# Designing a minibinder against a Fusobacterium GDSL-like lipase/acylhydrolase

The target is a GDSL-like lipase/acylhydrolase from Fusobacterium.

Target sequence: MYKVIMLGDSLINWNYKSSYINYGKNGYMTRDVLWLLDENKEIYGDIGILLVGVNDFFANMEFEKSKNYYAEIVKELEKRVKEIILISLLPTDKEIVNRKIELFNKWIKKNYSKNFLNLYLYFIDINLKMRVEYTTDGIHLNNKGYDLFNEILNKKVLELTLY

Starting minibinder: FERLKIVNAELKKIQKAALKEAGDDKELQDILDIADFHIDSADQLLEMIENGEASPEKVEQVKFIFKNKIGGLLKAVPQFAPVLDELFALVQ

Modelled complex:
């Protein structure tokens, strides 16, 4: 029996179709997820799923600080779970924000290639923005967006459990 | 389809060469890192197409990413523009 936990911001929080244990919180930045783990030592599982970082960019957090907080989250998750899935940040409808997202996704992949799950490519349109059929407001996923999100995520989780 | 995989492999080689030419230019390094992320994403799309998991729309998405995103970013090192143009002619 596998215990699967999810941590992140509103994209995780609103994933109510998933049956995984959901620690997502609206507006969370990387430092907030780290704080949550530090304050709640009982958070643990077999598989840990992380999707966080876009709110750092909306808050104009320094890119190096975001990287440092993200790395501390991963280090803490290594103590709490057996397997880690690091979900790429998703595109938005704002090209300037997407450039930061793409750089951050490259950094995650470079440093955590084994754990990285690239969902970005599924959600990007021909203009390299969030596909309108998957979003309510260009940032948050609608039901169809979560169906796709969970289809890919559930396949990865199953892969890790079946080996 | 096999041409798309060959093009992407060549784009990886060009990206690495361009990164060496960038030296300590942080803005150019960032541009080239974004290009590398898209090259990696194209690999994943091509794998999906090969496995029958992708629609025809995904093929056109790969071609667009090659020419307009990856190619545009890699042309920030202008000495690679002729080889990129030749390479993209293979997949028009």
């Amino acid at each position: 029996m596998y215990k699967v936990i999810m941590l992140g911001d509103s994209l995780i929080n609103w994933n109510y179709k998933s049956s995984y244990i959901n620690y997502g919180k609206n507006g969370y930045m990387t430092r907030d997820v780290l704080w949550l783990l530090d304050e709640n030592k009982e958070i643990y599982g077999d598989i840990g799923i992380l999707l966080v970082g876009v709110n750092d960019f909306f808050a104009n957090m320094e890119f190096e600080k975001s990287k440092n907080y993200y790395a501390e989250i991963v280090k803490e998750l290594e103590k709490r779970v057996k397997e880690i899935i690091l979900i790429s940040l998703l595109p938005t409808d704002k090209e300037i924000v997407n450039r930061k997202i793409e750089l951050f996704n490259k950094w995650i992949k470079k440093n955590y290639s084994k754990n990285f799950l690239n969902l970005y490519l599924y959600f990007i349109d021909i203009n390299l923005k969030m596909r309108v059929e998957y979003t309510t407001d260009g940032i948050h996923l609608n039901n169809k967006g979560y169906d796709l999100f969970n289809e890919i995520l559930n396949k990865k989780v199953l892969e890790l459990t079946l080996y | 389809f096999e041409r798309l995989k060959i093009v992407n492999a060549e784009l990886k080689k060009i990206q690495k060469a361009a990164l060496k030419e960038a030296g300590d230019d942080k803005e150019l390094q960032d541009i080239l890192d974004i290009a590398d992320f898209h090259i990696d994403s194209a690999d994943q799309l091509l794998e999906m197409i090969e496995n029958g998991e992708a629609s025809p729309e995904k093929v056109e998405q790969v071609k667009f990413i090659f020419k307009n995103k990856i190619g545009g970013l890699l042309k920030a090192v202008p000495q690679f523009a002729p080889v990129l143009d030749e390479l993209f002619a293979l997949v028009q």

All structures and binding outcomes here are a computer model's predictions, not measurements.

## Helix 2 and its polar partners

Trial 1 makes the swaps H38N/K67Q in the starting binder, and the change is predicted to hurt binding. Binder H38, on helix 2, lies against target E102 and hydrogen-bonds to it, while K67, on helix 3, has no stable partner. The variant cannot be placed reliably on the target, so its contacts are unknown. The shorter asparagine may fail to reach E102, although neither swap is tested alone. The starting design remains the template, the best design so far and the one on which the next trial is built.

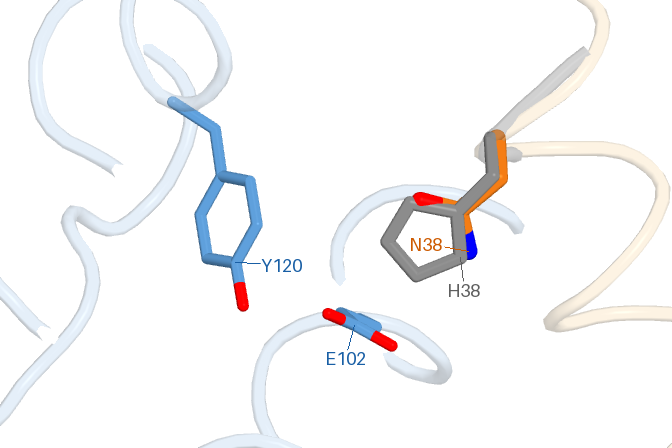
H38N near target E102 and Y120, with the old side chain in gray, the new one in orange and target residues in blue. Here and below, any dashes link polar atoms that lie close in one sampled model; a bond that most other predictions lack is treated as absent in the text.

Trial 2 tries N8Q/M48Q/L73Y/V83I, and predicted engagement of the target is essentially unchanged. On helix 2, Q48 trades methionine's packing against target Y122 for a hydrogen bond to it, perhaps an even exchange. Binder Y73 only grazes target R99 and E102, and positions 8 and 83 make no lasting contact. Binder K58 also ceases to sit near the like-charged target R131, with no net benefit. The template stays.

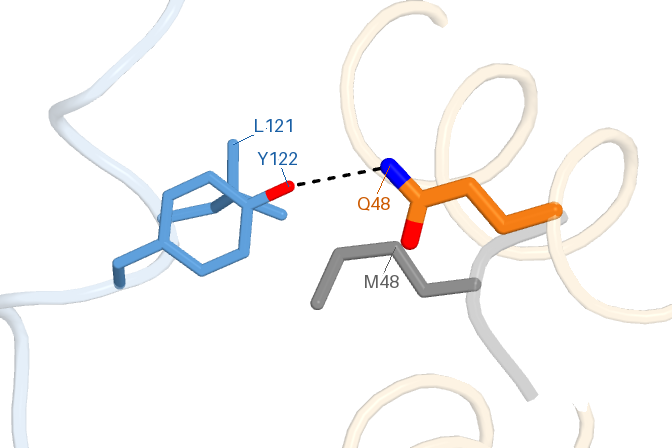
M48Q beside target L121 and Y122.

Trial 3 tries D40L/L45D/E57I. In silico, the variant's affinity falls far below the template's. Binder D40 forms a salt bridge with target K109, binder L45 rests on target L121, and binder E57 has no regular contact. No dependable bound arrangement emerges for the variant. The likely trouble is a double mismatch, in which a lysine loses its countercharge and a nonpolar leucine is offered a carboxylate. None of these swaps is kept.

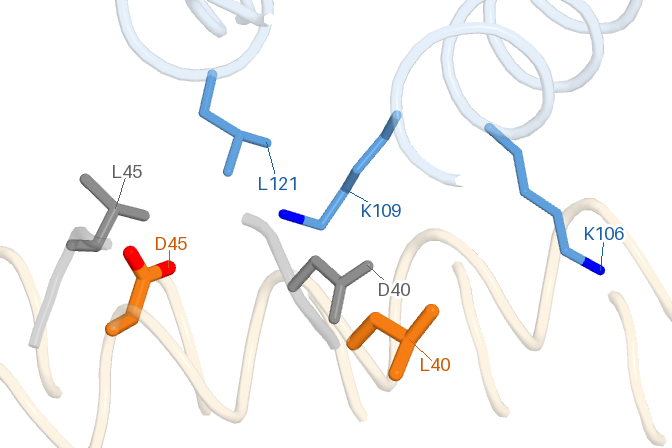
D40L and L45D with target K106, K109 and L121.

Trial 4 tries N8Q/I31D/L73H, and the modelled grip on the target tightens. Where I31 of helix 2 merely brushes target R99, D31 forms a salt bridge with it. Binder Q8 and H73 hold no steady contacts. Elsewhere, binder H38 gains packing against target Y120, binder F64 gains it against target D125, and binder K58 is no longer close to target R131. The new charge pair is the most direct explanation, though it is not isolated. All three swaps enter the template.

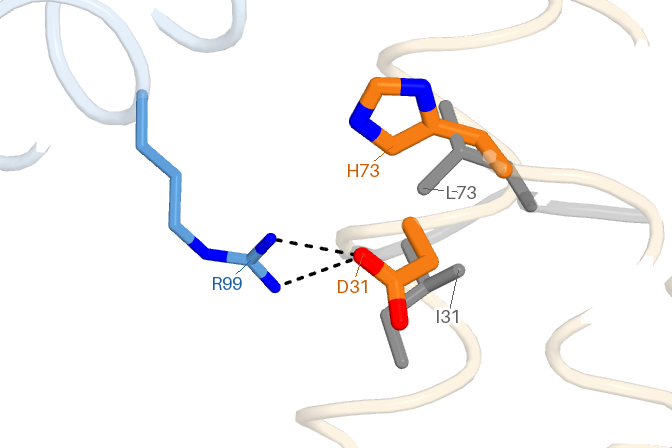
I31D and L73H with target R99.

Trial 5 tries D36F/D40M/L45I/Q61G, and the predicted outcome is a large loss of binding. In the template, binder D36 pairs with target K106, and D40 with both K106 and K109. Binder L45 packs against target L121, whose backbone hydrogen-bonds to Q61 of helix 3. The variant's placement is too uncertain to give contacts. Nonpolar side chains cannot replace the salt bridges, and glycine has no side chain to make the hydrogen bond, so several losses probably add up. The template is unchanged.

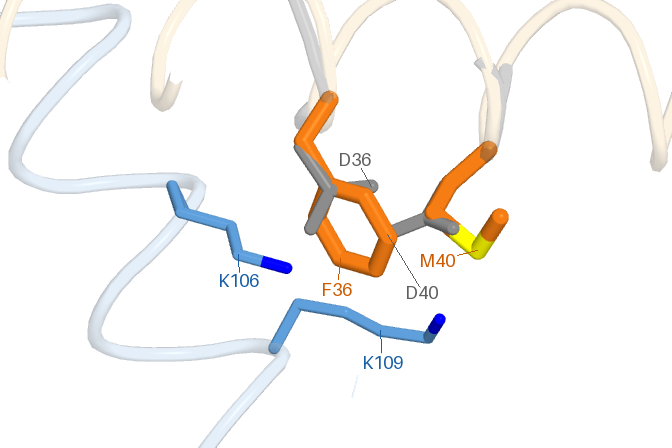
D40M and D36F near target K106 and K109, with the variant laid onto the earlier design's pose.

## The patch around target L121 and the edge at R99

Trial 6 tries F1M/I65F. Swapped into the template, the pair boosts predicted binding. On helix 3, I65 has no consistent contact, whereas F65 packs against target L121 and I124. The larger ring plausibly reaches a hydrophobic patch that isoleucine cannot. Binder position 1 has no stable contact either way, which makes F65 the likelier contributor. Binder Q44 also gains packing with L121, while binder D40 loses its bridge to target K106 and binder F64 its contact with target D125. Both swaps are carried forward.

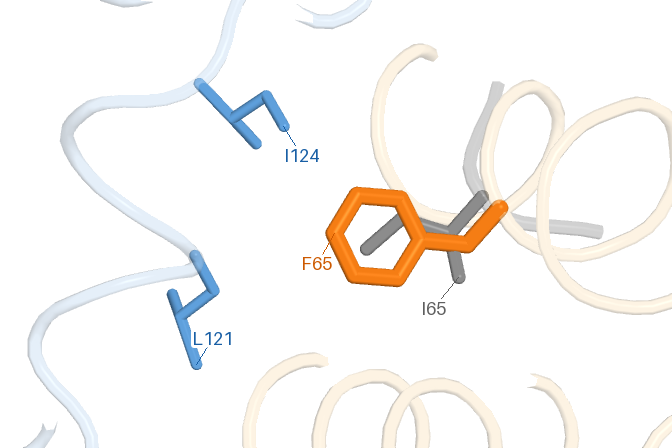
I65F with target L121 and I124.

Trial 7 tries E27K/H73Y, a change expected to hurt binding. In the current template, binder E27 and H73 both skim target R99. K27 puts a positive charge near that arginine, while Y73 makes only glancing contact with target R99 and E102. Repulsion from K27 is the more plausible cause, especially as Y73 also appears in the neutral trial 2. The template stays.

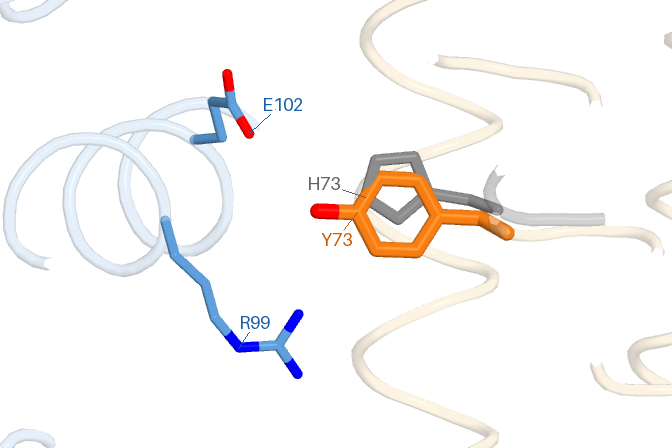
H73Y near target R99 and E102.

Trial 8 tries L19K/Q44E/G72P/V83I, and computed engagement of the target intensifies. On helix 2, E44 lies against target L121 just as Q44 does. Binder positions 19, 72 and 83, on helices 1, 3 and 4, have no lasting contact before or after. Binder D40 regains its salt bridge to target K106, but trial 6 improves while losing that same bridge, so the contacts do not clearly explain this gain. All four swaps join the template.

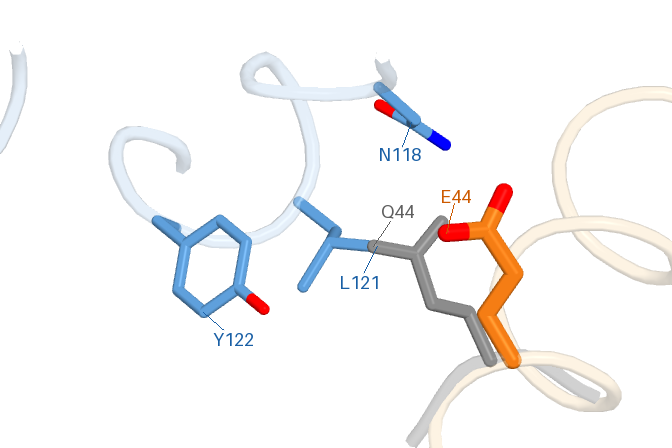
Q44E with target N118, L121 and Y122.

## The central face of helix 2

Trial 9 tries D33V/I34M/D36W/D40Y. In silico, affinity declines steeply relative to the template. Binder D33 lightly touches target L103 and K106, binder I34 nestles against target R99, E102 and L103, and binder D36 and D40 pair with the target lysines K106 and K109. The variant has no trustworthy docked position. As in trial 5, bulky uncharged residues replace both of these acids, which probably costs the salt bridges and may also crowd the surface. The swaps are dropped.

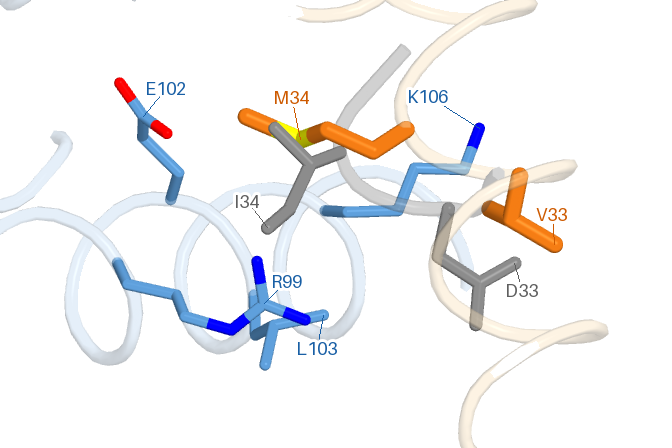
I34M and D33V near target R99, E102, L103 and K106, with the variant laid onto the earlier design's pose.

Trial 10 tries D36E/F37S/V62I/F64L, and the predicted grip loosens greatly. Binder F37 lies against target E102, N105, K106, F116, N118 and Y120, spanning a helix and a loop. On helix 3, F64 packs against target I126 and L128. How the variant would sit is unresolved. D36E keeps the charge facing K106, and V62I alters a position with no stable contact, so suspicion falls on the two lost rings. Serine in particular is far too small to fill the space F37 occupies. The template stands.

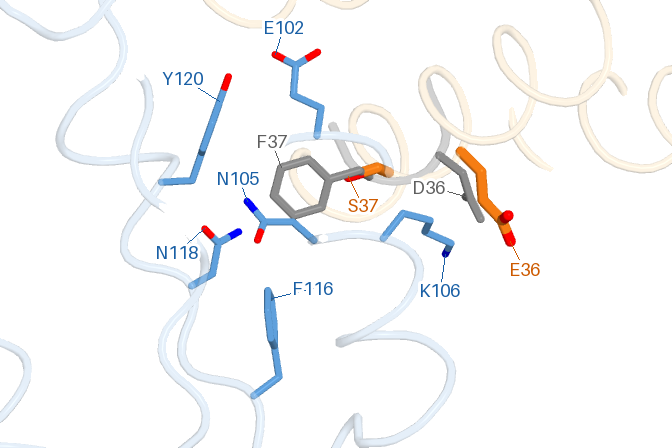
F37S and D36E among target E102, N105, K106, F116, N118 and Y120, with the variant laid onto the earlier design's pose.

Trial 11 tries E27Y/L45N, and the modelled outcome is a large loss of binding. Binder Y27 grazes target R99 much as E27 does, and binder N45 still lies against target L121. Binder E44 loses its own contact with L121, while binder D33 gains one with target K106. A contact can persist and still be worth less: a polar amide is probably a poor partner for leucine. Removing the negative charge near R99 may contribute too. Neither swap is kept.

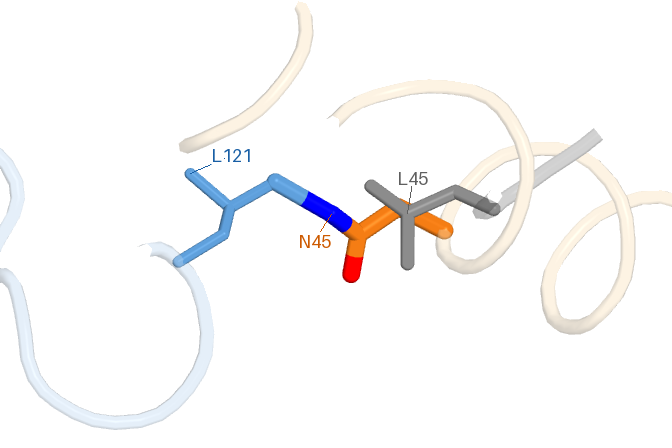
L45N beside target L121.

Trial 12 tries D30N/F37D/D40N/F65L. Placed in the template, these swaps severely impair predicted binding. They alter binder D30, which rests on target L103, along with the broadly packed F37, the lysine-pairing D40, and F65 on target L121 and I124. No reliable complex is obtained. F37D looks the most disruptive, since it puts a small acid at an aromatic ring's site and next to target E102, but the effects cannot be separated. The template is retained.

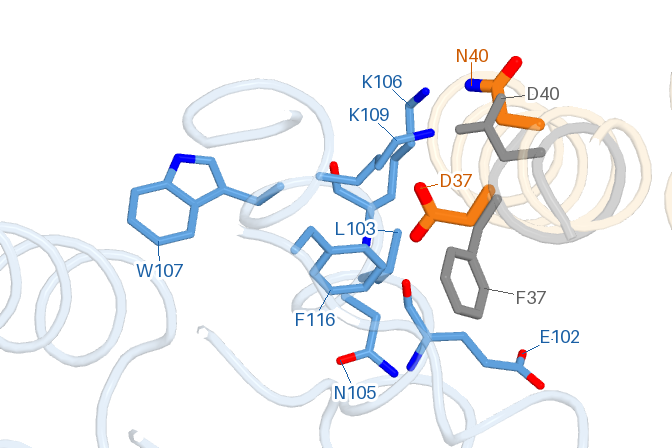
F37D and D40N near target E102, L103, N105, K106, W107, K109 and F116, with the variant laid onto the earlier design's pose.

## The target surface from L121 to L128

Trial 13 tries D31L/M48I/E53R/F65W, and the change hurts computed binding. Binder L31 gives up the salt bridge to target R99, and R53, in a binder loop, gives up the one to target K155. Binder I34 also loses touch with R99. Packing at the other swapped sites survives: binder I48 still meets target Y122, and binder W65 reaches target L128 as well as L121 and I124. The lost charge pairs probably outweigh anything the larger ring adds, leaving tryptophan's own merit unknown. The template stays.

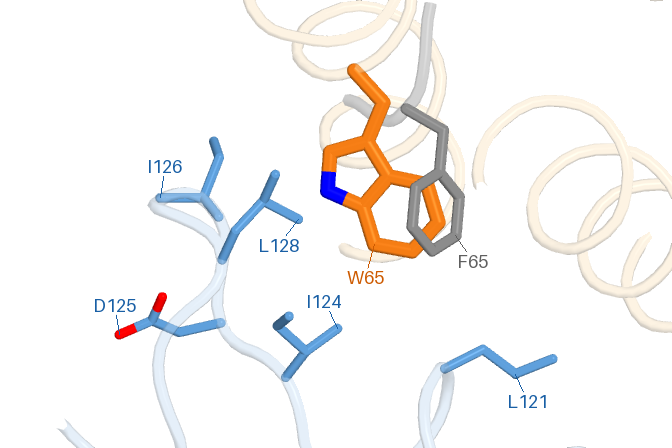
F65W with target L121, I124, D125, I126 and L128.

Trial 14 tries Q15F/F64L/K69I, and predicted engagement wanes sharply. On helix 3, L64 fails to keep the contacts that F64 makes with target I126 and L128. Binder I69 lies against L128 as K69 does, and position 15 of helix 1 has no steady partner in either form. Binder E44 also loses its packing with target L121. Leucine appears too short to reach this target loop from position 64, which fits trial 10, though F64L is never tried alone. These swaps are discarded.

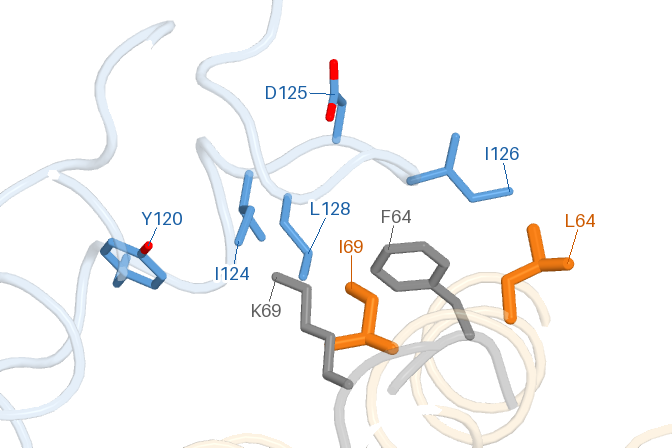
K69I and F64L with target Y120, I124, D125, I126 and L128.

Trial 15 tries D31E/E44Y. In silico, affinity drops far below the template's. Binder E31 keeps the salt bridge to target R99, while binder Y44 exchanges packing against target L121 for a hydrogen bond to target Y122. These contacts do not readily account for so large a fall. Tyrosine's bulk, the lost charge at binder position 44 and the longer acid at 31 are all possible causes. The template is unchanged.

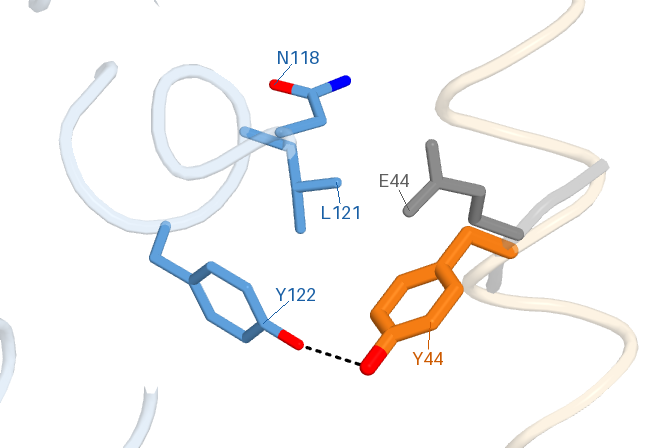
E44Y with target N118, L121 and Y122.

## The whole interface

The best design is the one from trial 8, which differs from the start by F1M/N8Q/L19K/I31D/Q44E/I65F/G72P/L73H/V83I. It is predicted to bind far better than the starting design, and its interface is modelled with confidence.

Final sequence: MERLKIVQAELKKIQKAAKKEAGDDKELQDDLDIADFHIDSADELLEMIENGEASPEKVEQVKFFFKNKIGPHLKAVPQFAPILDELFALVQ

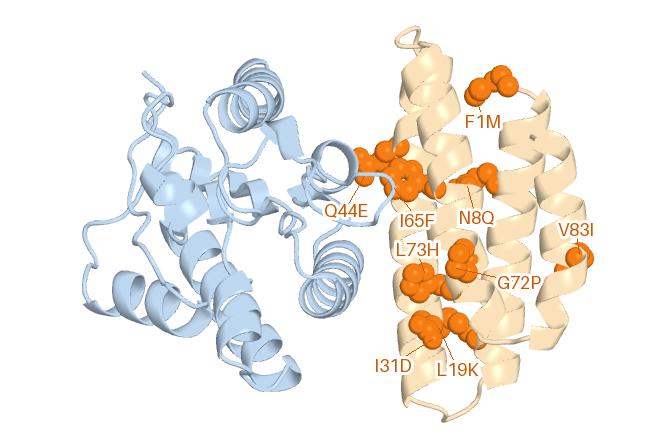
The whole final complex, with the target in pale blue, the binder in pale orange and the side chains that differ from the start as orange spheres.

The predictions favor a binder that combines aromatic and aliphatic packing with acids facing the target's positive charges. On helix 2, that means a ring like F37 between target E102 and Y120, and a nonpolar side chain like L45 against target L121. On helix 3, it means aromatics at 64 and 65, reaching target I126 and L128, and L121 and I124, respectively. Around this core, binder D31 pairs with target R99, binder D36 and D40 with target K106, D40 also with K109, and binder E53 with target K155.

The favored design also keeps hydrogen bonds from binder H38, S41 and Q61 to target E102, N118 and the backbone of L121, respectively, with further packing from binder D30, I34, E44, M48 and K69. Position 48 appears to accept glutamine as well as methionine.

Because the swaps come in groups, each single-position preference is an inference. Taken together, the predictions argue against shrinking binder F37, H38 or F64, making position 45 polar, replacing the salt-bridging acids with uncharged or basic residues, combining E31 with Y44, or setting a positive charge beside target R99.